# A minibinder on the helical face of a GAF domain

The surface covered by this binder is formed by a helix near the target's N-terminus and a helical stretch near its C-terminus. It is largely hydrophobic, bordered by a glutamine-rich loop and a tryptophan on a nearby strand. The target is a GAF domain-containing protein from Pseudomonadota, and the sequence shown may be only one domain of it.

Target sequence: MPNLDQIANSIDQLLKQQPNKVQLAEYRDVFGKIAAAVDQLIGHKLFTLTVIHPTEAEVVRLYSSKEGDYALEDRKPILDTPWTEQVIAKMQPFSASNIDELKPIFPDYQKISDMGLGAAINLPVCWQGKCIGTMNLLNKEGLYQQPELKQILNCAQLVAPVFAAYRQLNCAEQASGA

Starting binder, 76 residues: SNEPISEFFLAMAFGDDSKNSTEKLLGIYKRISKPDLTEAQRVLLKALFEHGVEIVAERRGITPEELKKEIEKRAE

Structure prediction before any mutation:
Amino acid sequence: MPNLDQIANSIDQLLKQQPNKVQLAEYRDVFGKIAAAVDQLIGHKLFTLTVIHPTEAEVVRLYSSKEGDYALEDRKPILDTPWTEQVIAKMQPFSASNIDELKPIFPDYQKISDMGLGAAINLPVCWQGKCIGTMNLLNKEGLYQQPELKQILNCAQLVAPVFAAYRQLNCAEQASGA
Amino acid sequence: SNEPISEFFLAMAFGDDSKNSTEKLLGIYKRISKPDLTEAQRVLLKALFEHGVEIVAERRGITPEELKKEIEKRAE
């Protein structure tokens, strides 16, 4: 079993330190412990957590195990693709075991390949019947060929209340319509 | 009571069968009602409570609404 005490302690610390405006550093310990648990269950060489902004127009990366390659708070628009339909709209996991499966889906597939990666799992983080973010794993090509998803989906759902809180607390930025 | 909320969610997420899952949810519910919480603490506790209700209701074969009613009644 993953180190449940470390995850538990991180969530309890987050509850004590939650500011009015969420600061990313305060979430990183919780996310890091979840990354470690997922690594023990299935393994990864790159792990990221990405939240859908409350405007529903973009995603924001809140955690990266390789910040030099995948920086935090990198914002990307949500596009209407087969991948977003499957993972976000339908709340269904995606997995691929080779780079050829990633090429038509991931615009950064060359960067992924240059890092020695070629397998991916994307898990929806679901809240109240809706996808509010994703948990993303990458590993070397040939892995994730029939991945056992049950326990790591449970880990993704541990992220859901933290993402929900982040979204609610960061809901203040609304453009004036006029 | 300062029960470890995270220990409850981890036990539920990994399929550990806790005998007192509804009691732990009741404890979280009572913490949400305390007047000295900050807005951020209340938002996070509410989110954790809602998540726990989904998990426990599914395990018990009832709706989240039925479980919330049970918890609200027991908190009276």

The binder meets this surface mainly through its first and third helices. Each trial makes one or more swaps in the baseline, the best design so far. All structures and effects come from computation, and none has been measured by experiment.

## Trial 1: His51→Arg

Binder His51, in the third helix, lies against target Trp127, Gln157 and Pro161 and hydrogen-bonds to the Gln157 backbone. The model reports improved binding for Arg, and the swap is kept.

Arg51 touches the same three residues without that hydrogen bond. Its long, flexible chain may fit them better, though the contacts do not establish why.

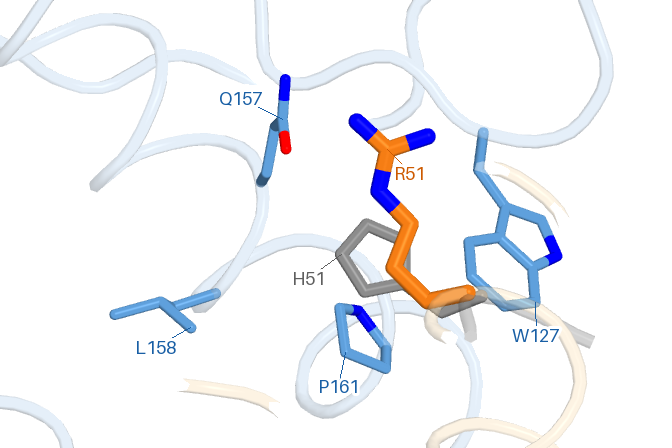
His51→Arg beside target Trp127, Gln157 and Pro161, with the old side chain gray, the new one orange and target residues blue. Throughout, dashed lines are the polar contacts of just the one model drawn; only those that persist from model to model count as bonds in the text.

## Trial 2: Glu39→Met

Glu39, early in the binder's third helix, only grazes target Asn20. With Met here, predicted affinity falls sharply, and the baseline stands.

The variant has no reliable placement on the target. So faint an original contact does not explain so large a loss.

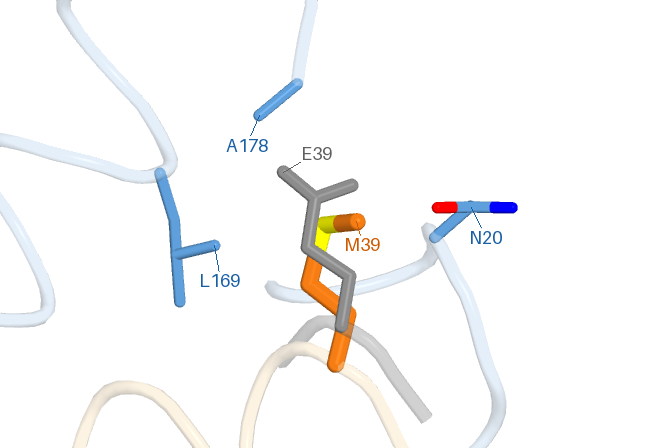
Glu39→Met laid onto the earlier pose, near target Asn20 and Leu169.

## Trial 3: Ser6→Ala + Ala13→Val

In the binder's first helix, Ser6 rests on target Ala8, while Ala13 touches target Leu158 and makes a backbone hydrogen bond to Asn154. Once both swaps are in the sequence, affinity is expected to be higher, so both are carried forward.

Ala6 reaches target Ile11 as well as Ala8, and Val13 presses against Asn154 while keeping the hydrogen bond. Elsewhere, binder Thr38 meets target Gln18, and binder Arg51 bonds to the target's Cys126 backbone. Slightly greater hydrophobicity plausibly suits this face, but neither swap can be credited alone.

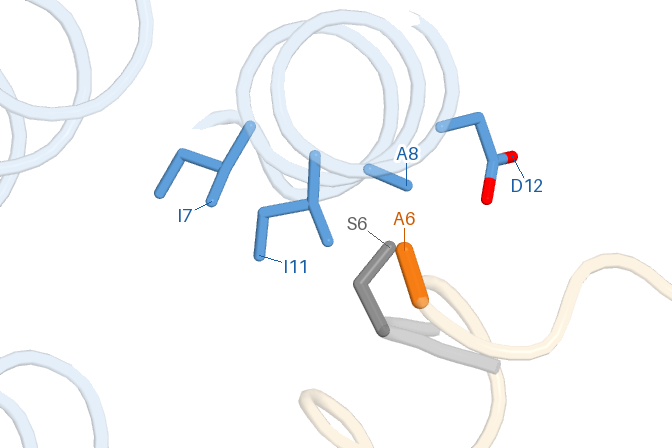
Ser6→Ala among target Ile7, Ala8, Ile11 and Asp12.

## Trial 4: Ala6→Val + Ile55→His

Binder Ala6 sits against target Ala8 and Ile11, and Ile55, in the third helix, just brushes target Gln157. In the model, this pair seems strongly unfavorable to binding, and it is dropped.

No convincing complex emerges. A branched side chain may crowd position 6, or histidine may disturb the third helix.

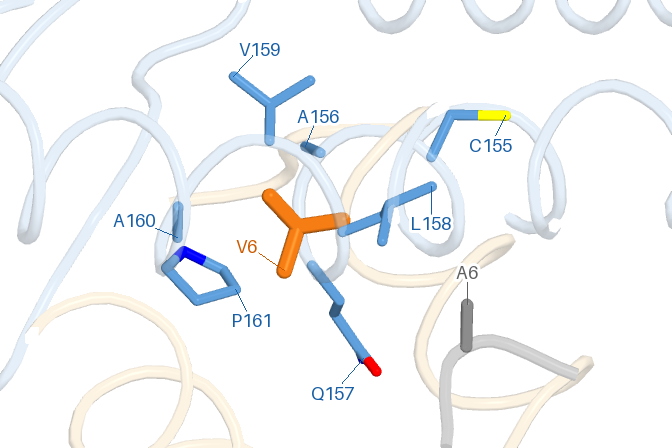
Ala6→Val laid onto the earlier pose, with target residues Cys155 through Pro161.

## Trial 5: Gln41→Met + Ala47→Val + Glu50→Val

All three sites lie in the binder's third helix. Gln41 hydrogen-bonds to the backbone of target Leu15 and Gln17, Ala47 touches target Trp127 and Pro161, and Glu50 leans on Trp127. Following these swaps, the complex shows severely impaired predicted binding, and none is retained.

The model cannot dock the variant confidently. Methionine cannot reproduce glutamine's hydrogen bonds, and valine is a relatively poor helix former, so several causes are possible.

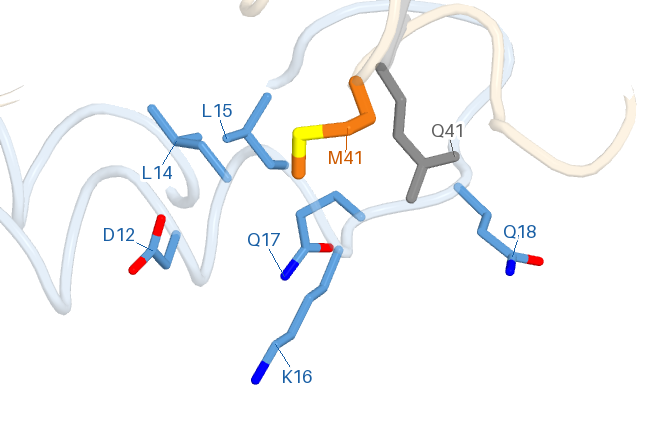
Gln41→Met laid onto the earlier pose, beside target Leu15, Lys16 and Gln17.

## Trial 6: Asn2→Asp + Leu48→Phe

Asn2, in the binder's opening loop, has no lasting contact, whereas Leu48 in the third helix touches target Leu15 and Pro161. The computed result is improved binding, and both swaps enter the baseline.

Phe48 keeps those partners and adds target Ile11 and Val162, spanning the two helical stretches. Asp2 makes no regular contact. Binder Ile5 gains contact with target Leu15, while binder Gln41 loses its bond to that residue. Fuller hydrophobic packing by the ring is a plausible explanation, although it is not tested separately.

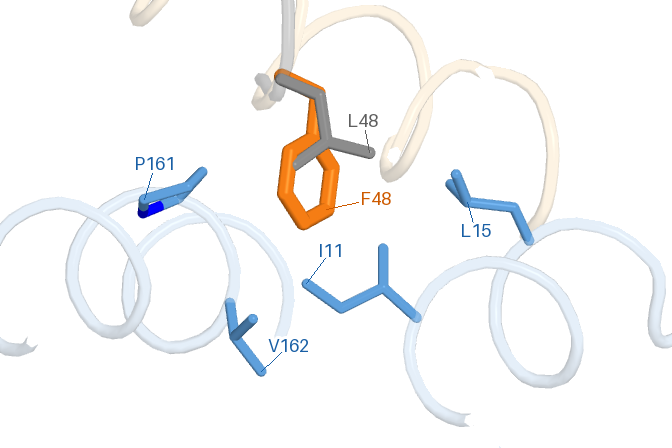
Leu48→Phe among target Ile11, Leu15, Pro161 and Val162.

## Trial 7: Pro4→Phe

Pro4, just before the binder's first helix, makes only glancing contact with target Asp12. With Phe in its place, modelled affinity drops steeply, and proline stays.

The ring finds no stable partner. Despite gains elsewhere, binder Ile5 leaves target Leu15, binder Ala6 loses its backbone bond to Asp12, and binder Val13 leaves Gln157. Proline's rigidity probably helps position this end of the binder.

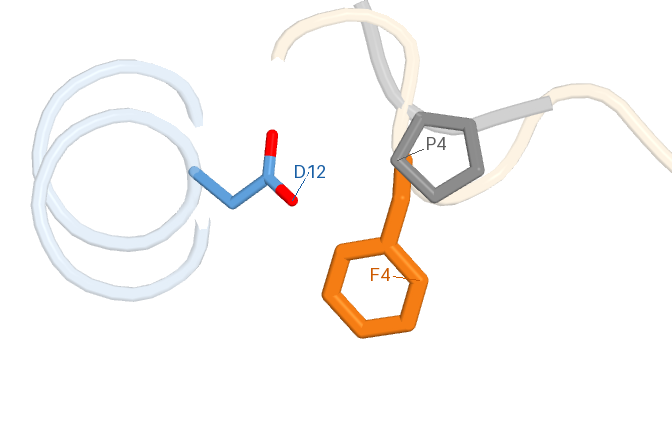
Pro4→Phe near target Asp12.

## Trial 8: Val13→Asn + Gln41→Glu

Binder Val13 lies against target Asn154, Gln157 and Leu158. Binder Gln41 now touches target Gln17 and hydrogen-bonds to the Lys16 backbone. With both replaced, predicted affinity is much lower, and the pair is discarded.

The binding arrangement becomes uncertain. Asparagine brings a polar group toward Leu158, and glutamate cannot donate a hydrogen bond to a backbone carbonyl. Either could be responsible.

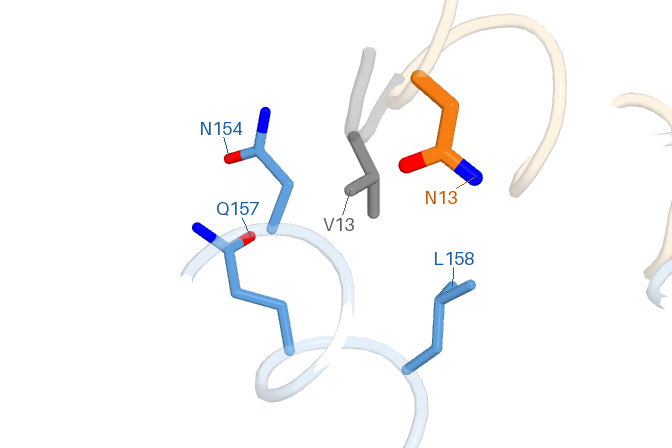
Val13→Asn laid onto the earlier pose, facing target Asn154, Gln157 and Leu158.

## Trial 9: Phe14→His + Phe48→Tyr

Phe14, in the binder's first helix, covers target Leu4, Asn154 and Leu158, while Phe48 covers target Ile11, Leu15, Pro161 and Val162. These swaps appear highly unfavorable to computed binding, so both phenylalanines remain.

His14 retains only Leu4. Tyr48 gains a hydrogen bond to the Leu158 backbone but loses Leu15. The new bond apparently cannot offset the combined cost of two more polar rings on a hydrophobic surface.

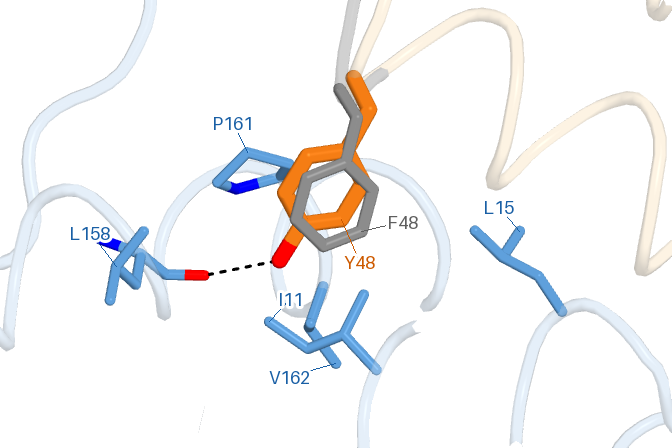
Phe48→Tyr among target Ile11, Leu15, Leu158, Pro161 and Val162.

## Trial 10: Met12→Leu + Thr38→Ser + Glu39→Leu

Binder Met12, in the first helix, and Glu39 have no persistent target contacts. Thr38, in the loop before the third helix, touches target Gln18. After the three swaps, the complex shows better predicted binding, and all are adopted.

Ser38 keeps its contact and hydrogen-bonds to the backbone of target Gln17 and Gln18. Leu39 settles against target Asn20 and Leu169, while Leu12 stays off the interface. Both new sets of contacts may help, but given the earlier result with Met39, hydrophobicity alone at that position seems insufficient.

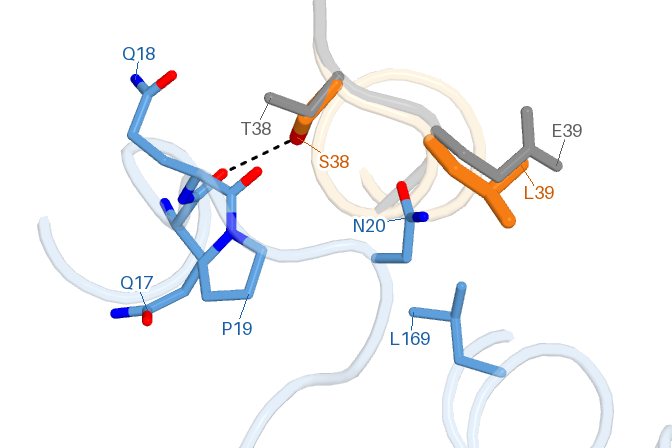
Thr38→Ser + Glu39→Leu beside target Gln17, Gln18, Asn20 and Leu169.

## Trial 11: Ala40→Lys + Glu50→Met

In the binder's third helix, Ala40 touches target Leu169 and Glu50 touches target Trp127. The model returns greatly impaired binding for the pair, leaving the baseline unchanged.

Lys40 still meets Leu169, but Met50 loses the tryptophan and the binder shifts. Its Ser38, Gln41 and Phe48 lose packing against target Gln18, Gln17 and Val162, respectively. The long lysine may force this movement, though the swap at position 50 could also contribute.

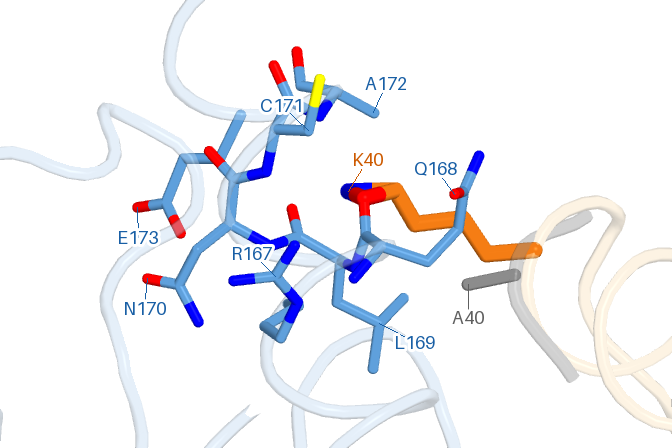
Ala40→Lys, with the old binder laid onto the new pose, near target Gln168, Leu169 and Asn170.

## Trial 12: Gln41→Tyr + Leu44→Val + Ala47→Leu

Along the binder's third helix, Gln41 contacts target Gln17, Leu44 contacts Leu14 and Ala165, and Ala47 contacts Trp127 and Pro161. With these swaps, expected affinity falls a long way, and they are set aside.

The model settles on no dependable pose. Enlarging two side chains while shortening the one between them may spoil the helix's fit, but the individual effects are unknown.

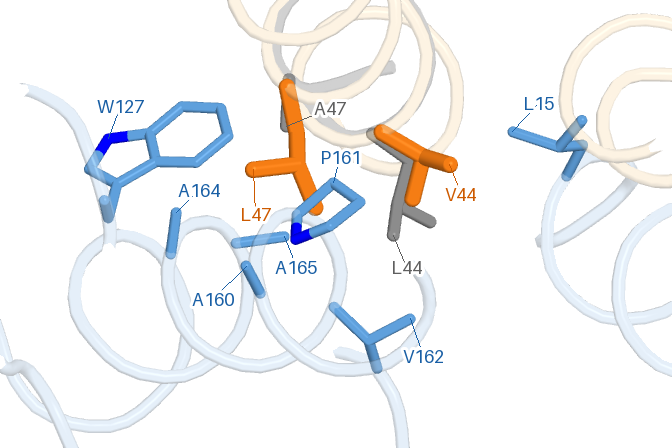
Leu44→Val + Ala47→Leu laid onto the earlier pose, near target Leu15, Trp127, Pro161 and Ala165.

## Trial 13: Glu7→Gly + Arg51→Phe

Glu7, in the binder's first helix, skims target Ala8. Binder Arg51 lies on target Trp127 and hydrogen-bonds to the Cys126 backbone. Once both swaps are present, computed affinity is higher, and this becomes the baseline.

Gly7 remains marginal, while Phe51 trades arginine's partners for target Gln157, Leu158 and Pro161. Binder Ile5 and Val13 gain backbone bonds to target Asp12 and Asn154, although binder Phe9 loses Leu158 and Pro161. The new ring may cover that patch more effectively, but glycine's share is unresolved.

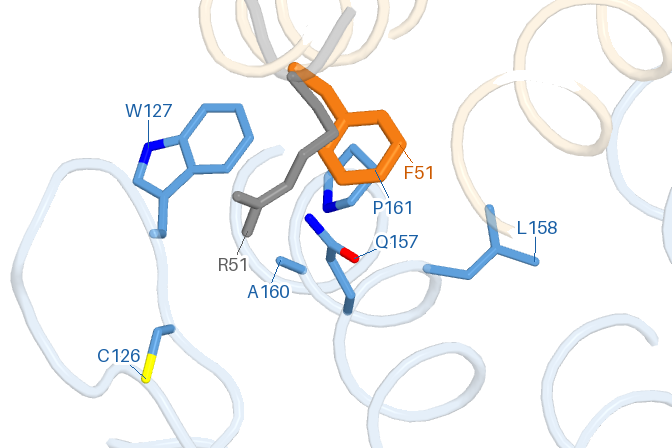
Arg51→Phe near target Trp127, Gln157, Leu158 and Pro161.

## Trial 14: Ser38→Ile

Binder Ser38 touches target Gln18 and hydrogen-bonds to the backbone of Gln17 and Gln18. Isoleucine seems very unfavorable to modelled binding, so serine is retained.

No trustworthy complex is predicted. Unlike serine and threonine, isoleucine has no hydroxyl to offer this polar loop, and its extra bulk may also interfere.

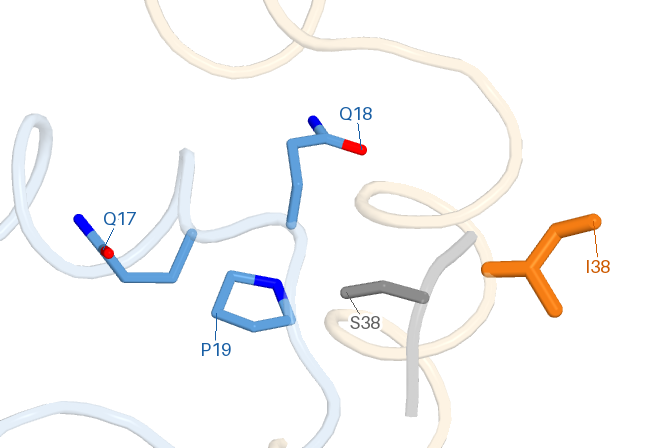
Ser38→Ile laid onto the earlier pose, beside target Gln17, Gln18 and Pro19.

## Trial 15: Leu44→Arg

Binder Leu44 nestles against target Leu14, Leu15 and Ala165. Following the swap, predicted binding is essentially unchanged, and the baseline keeps leucine.

Arg44 loses Leu15 but holds the other two, reaches target Val22 and Leu169, and hydrogen-bonds to Tyr27. Its aliphatic stem probably stands in for leucine while its charged tip finds a polar partner, for an even trade.

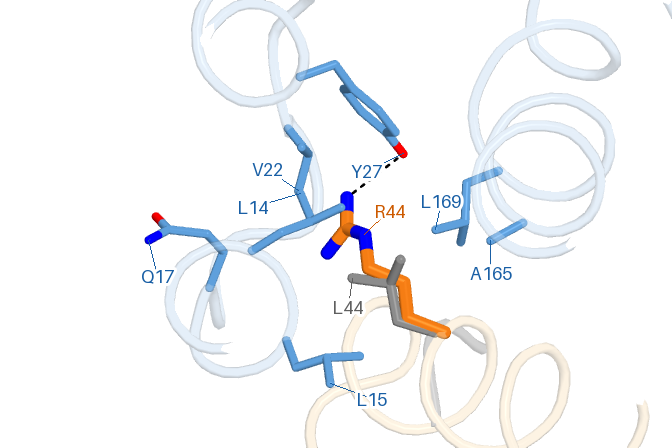
Leu44→Arg among target Leu14, Leu15, Val22, Tyr27, Ala165 and Leu169.

## Trial 16: Leu10→Arg + Ala47→Gly

Leu10, in the binder's first helix, fits among target Leu4, Ile7, Ala8 and Leu158, and binder Ala47 rests on target Pro161. The calculation gives heavily impaired binding, and neither swap is kept.

Arg10 forms a salt bridge with target Asp5 but retains only Leu4 of the old partners. Gly47 scarcely reaches Trp127 and Pro161. An exposed salt bridge probably cannot repay the packing lost at both sites.

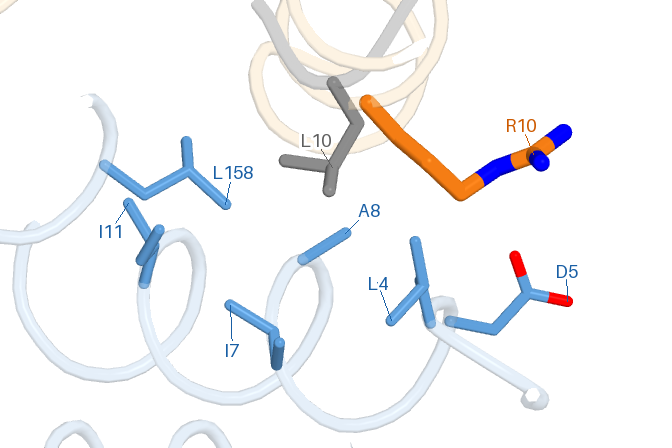
Leu10→Arg near target Leu4, Asp5, Ile7, Ala8 and Leu158.

## The resulting design

The best design is the one from trial 13, with a confidently modelled interface and far better predicted binding than the start. It carries Asn2→Asp + Ser6→Ala + Glu7→Gly + Met12→Leu + Ala13→Val + Thr38→Ser + Glu39→Leu + Leu48→Phe + His51→Phe.

Final binder: SDEPIAGFFLALVFGDDSKNSTEKLLGIYKRISKPDLSLAQRVLLKAFFEFGVEIVAERRGITPEELKKEIEKRAE

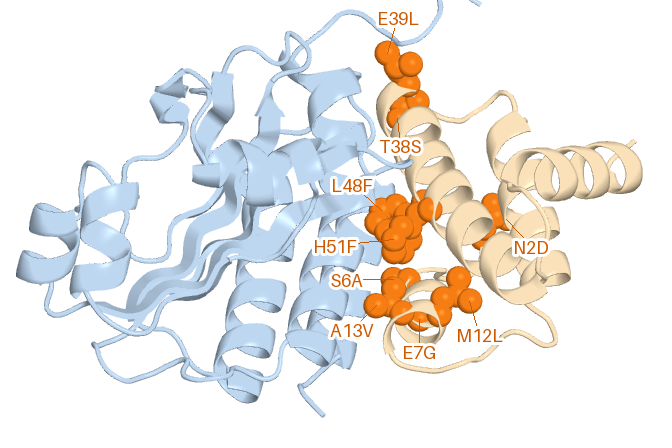
The final complex, with the target pale blue, the binder pale orange and side chains that differ from the start as orange spheres.

## What this target wants from a binder

The predictions favor close hydrophobic packing across both helical stretches. On the binder's first helix, Leu10 and Phe14 cover the patch around target Leu4, flanked by compact Ala6 and Val13. On the third, Phe48 and Phe51 surround target Pro161, while Leu39 and Val43 meet Leu169. Position 44 appears to need a side chain long enough to lie against target Leu14 and Ala165, and it accepts arginine as well as leucine.

At the edges, the models favor a small hydroxyl side chain at binder position 38 for the target's Gln17–Gln18 loop, and proline at position 4. Keeping binder Ala40, Gln41, Ala47 and Glu50 is prudent, although they are only ever changed alongside other residues.

The predictions argue against bulky hydrophobic replacements at binder positions 4 and 38 and methionine at 39. They also disfavor giving up nonpolar packing around positions 10, 14 and 48 for a single hydrogen bond or salt bridge.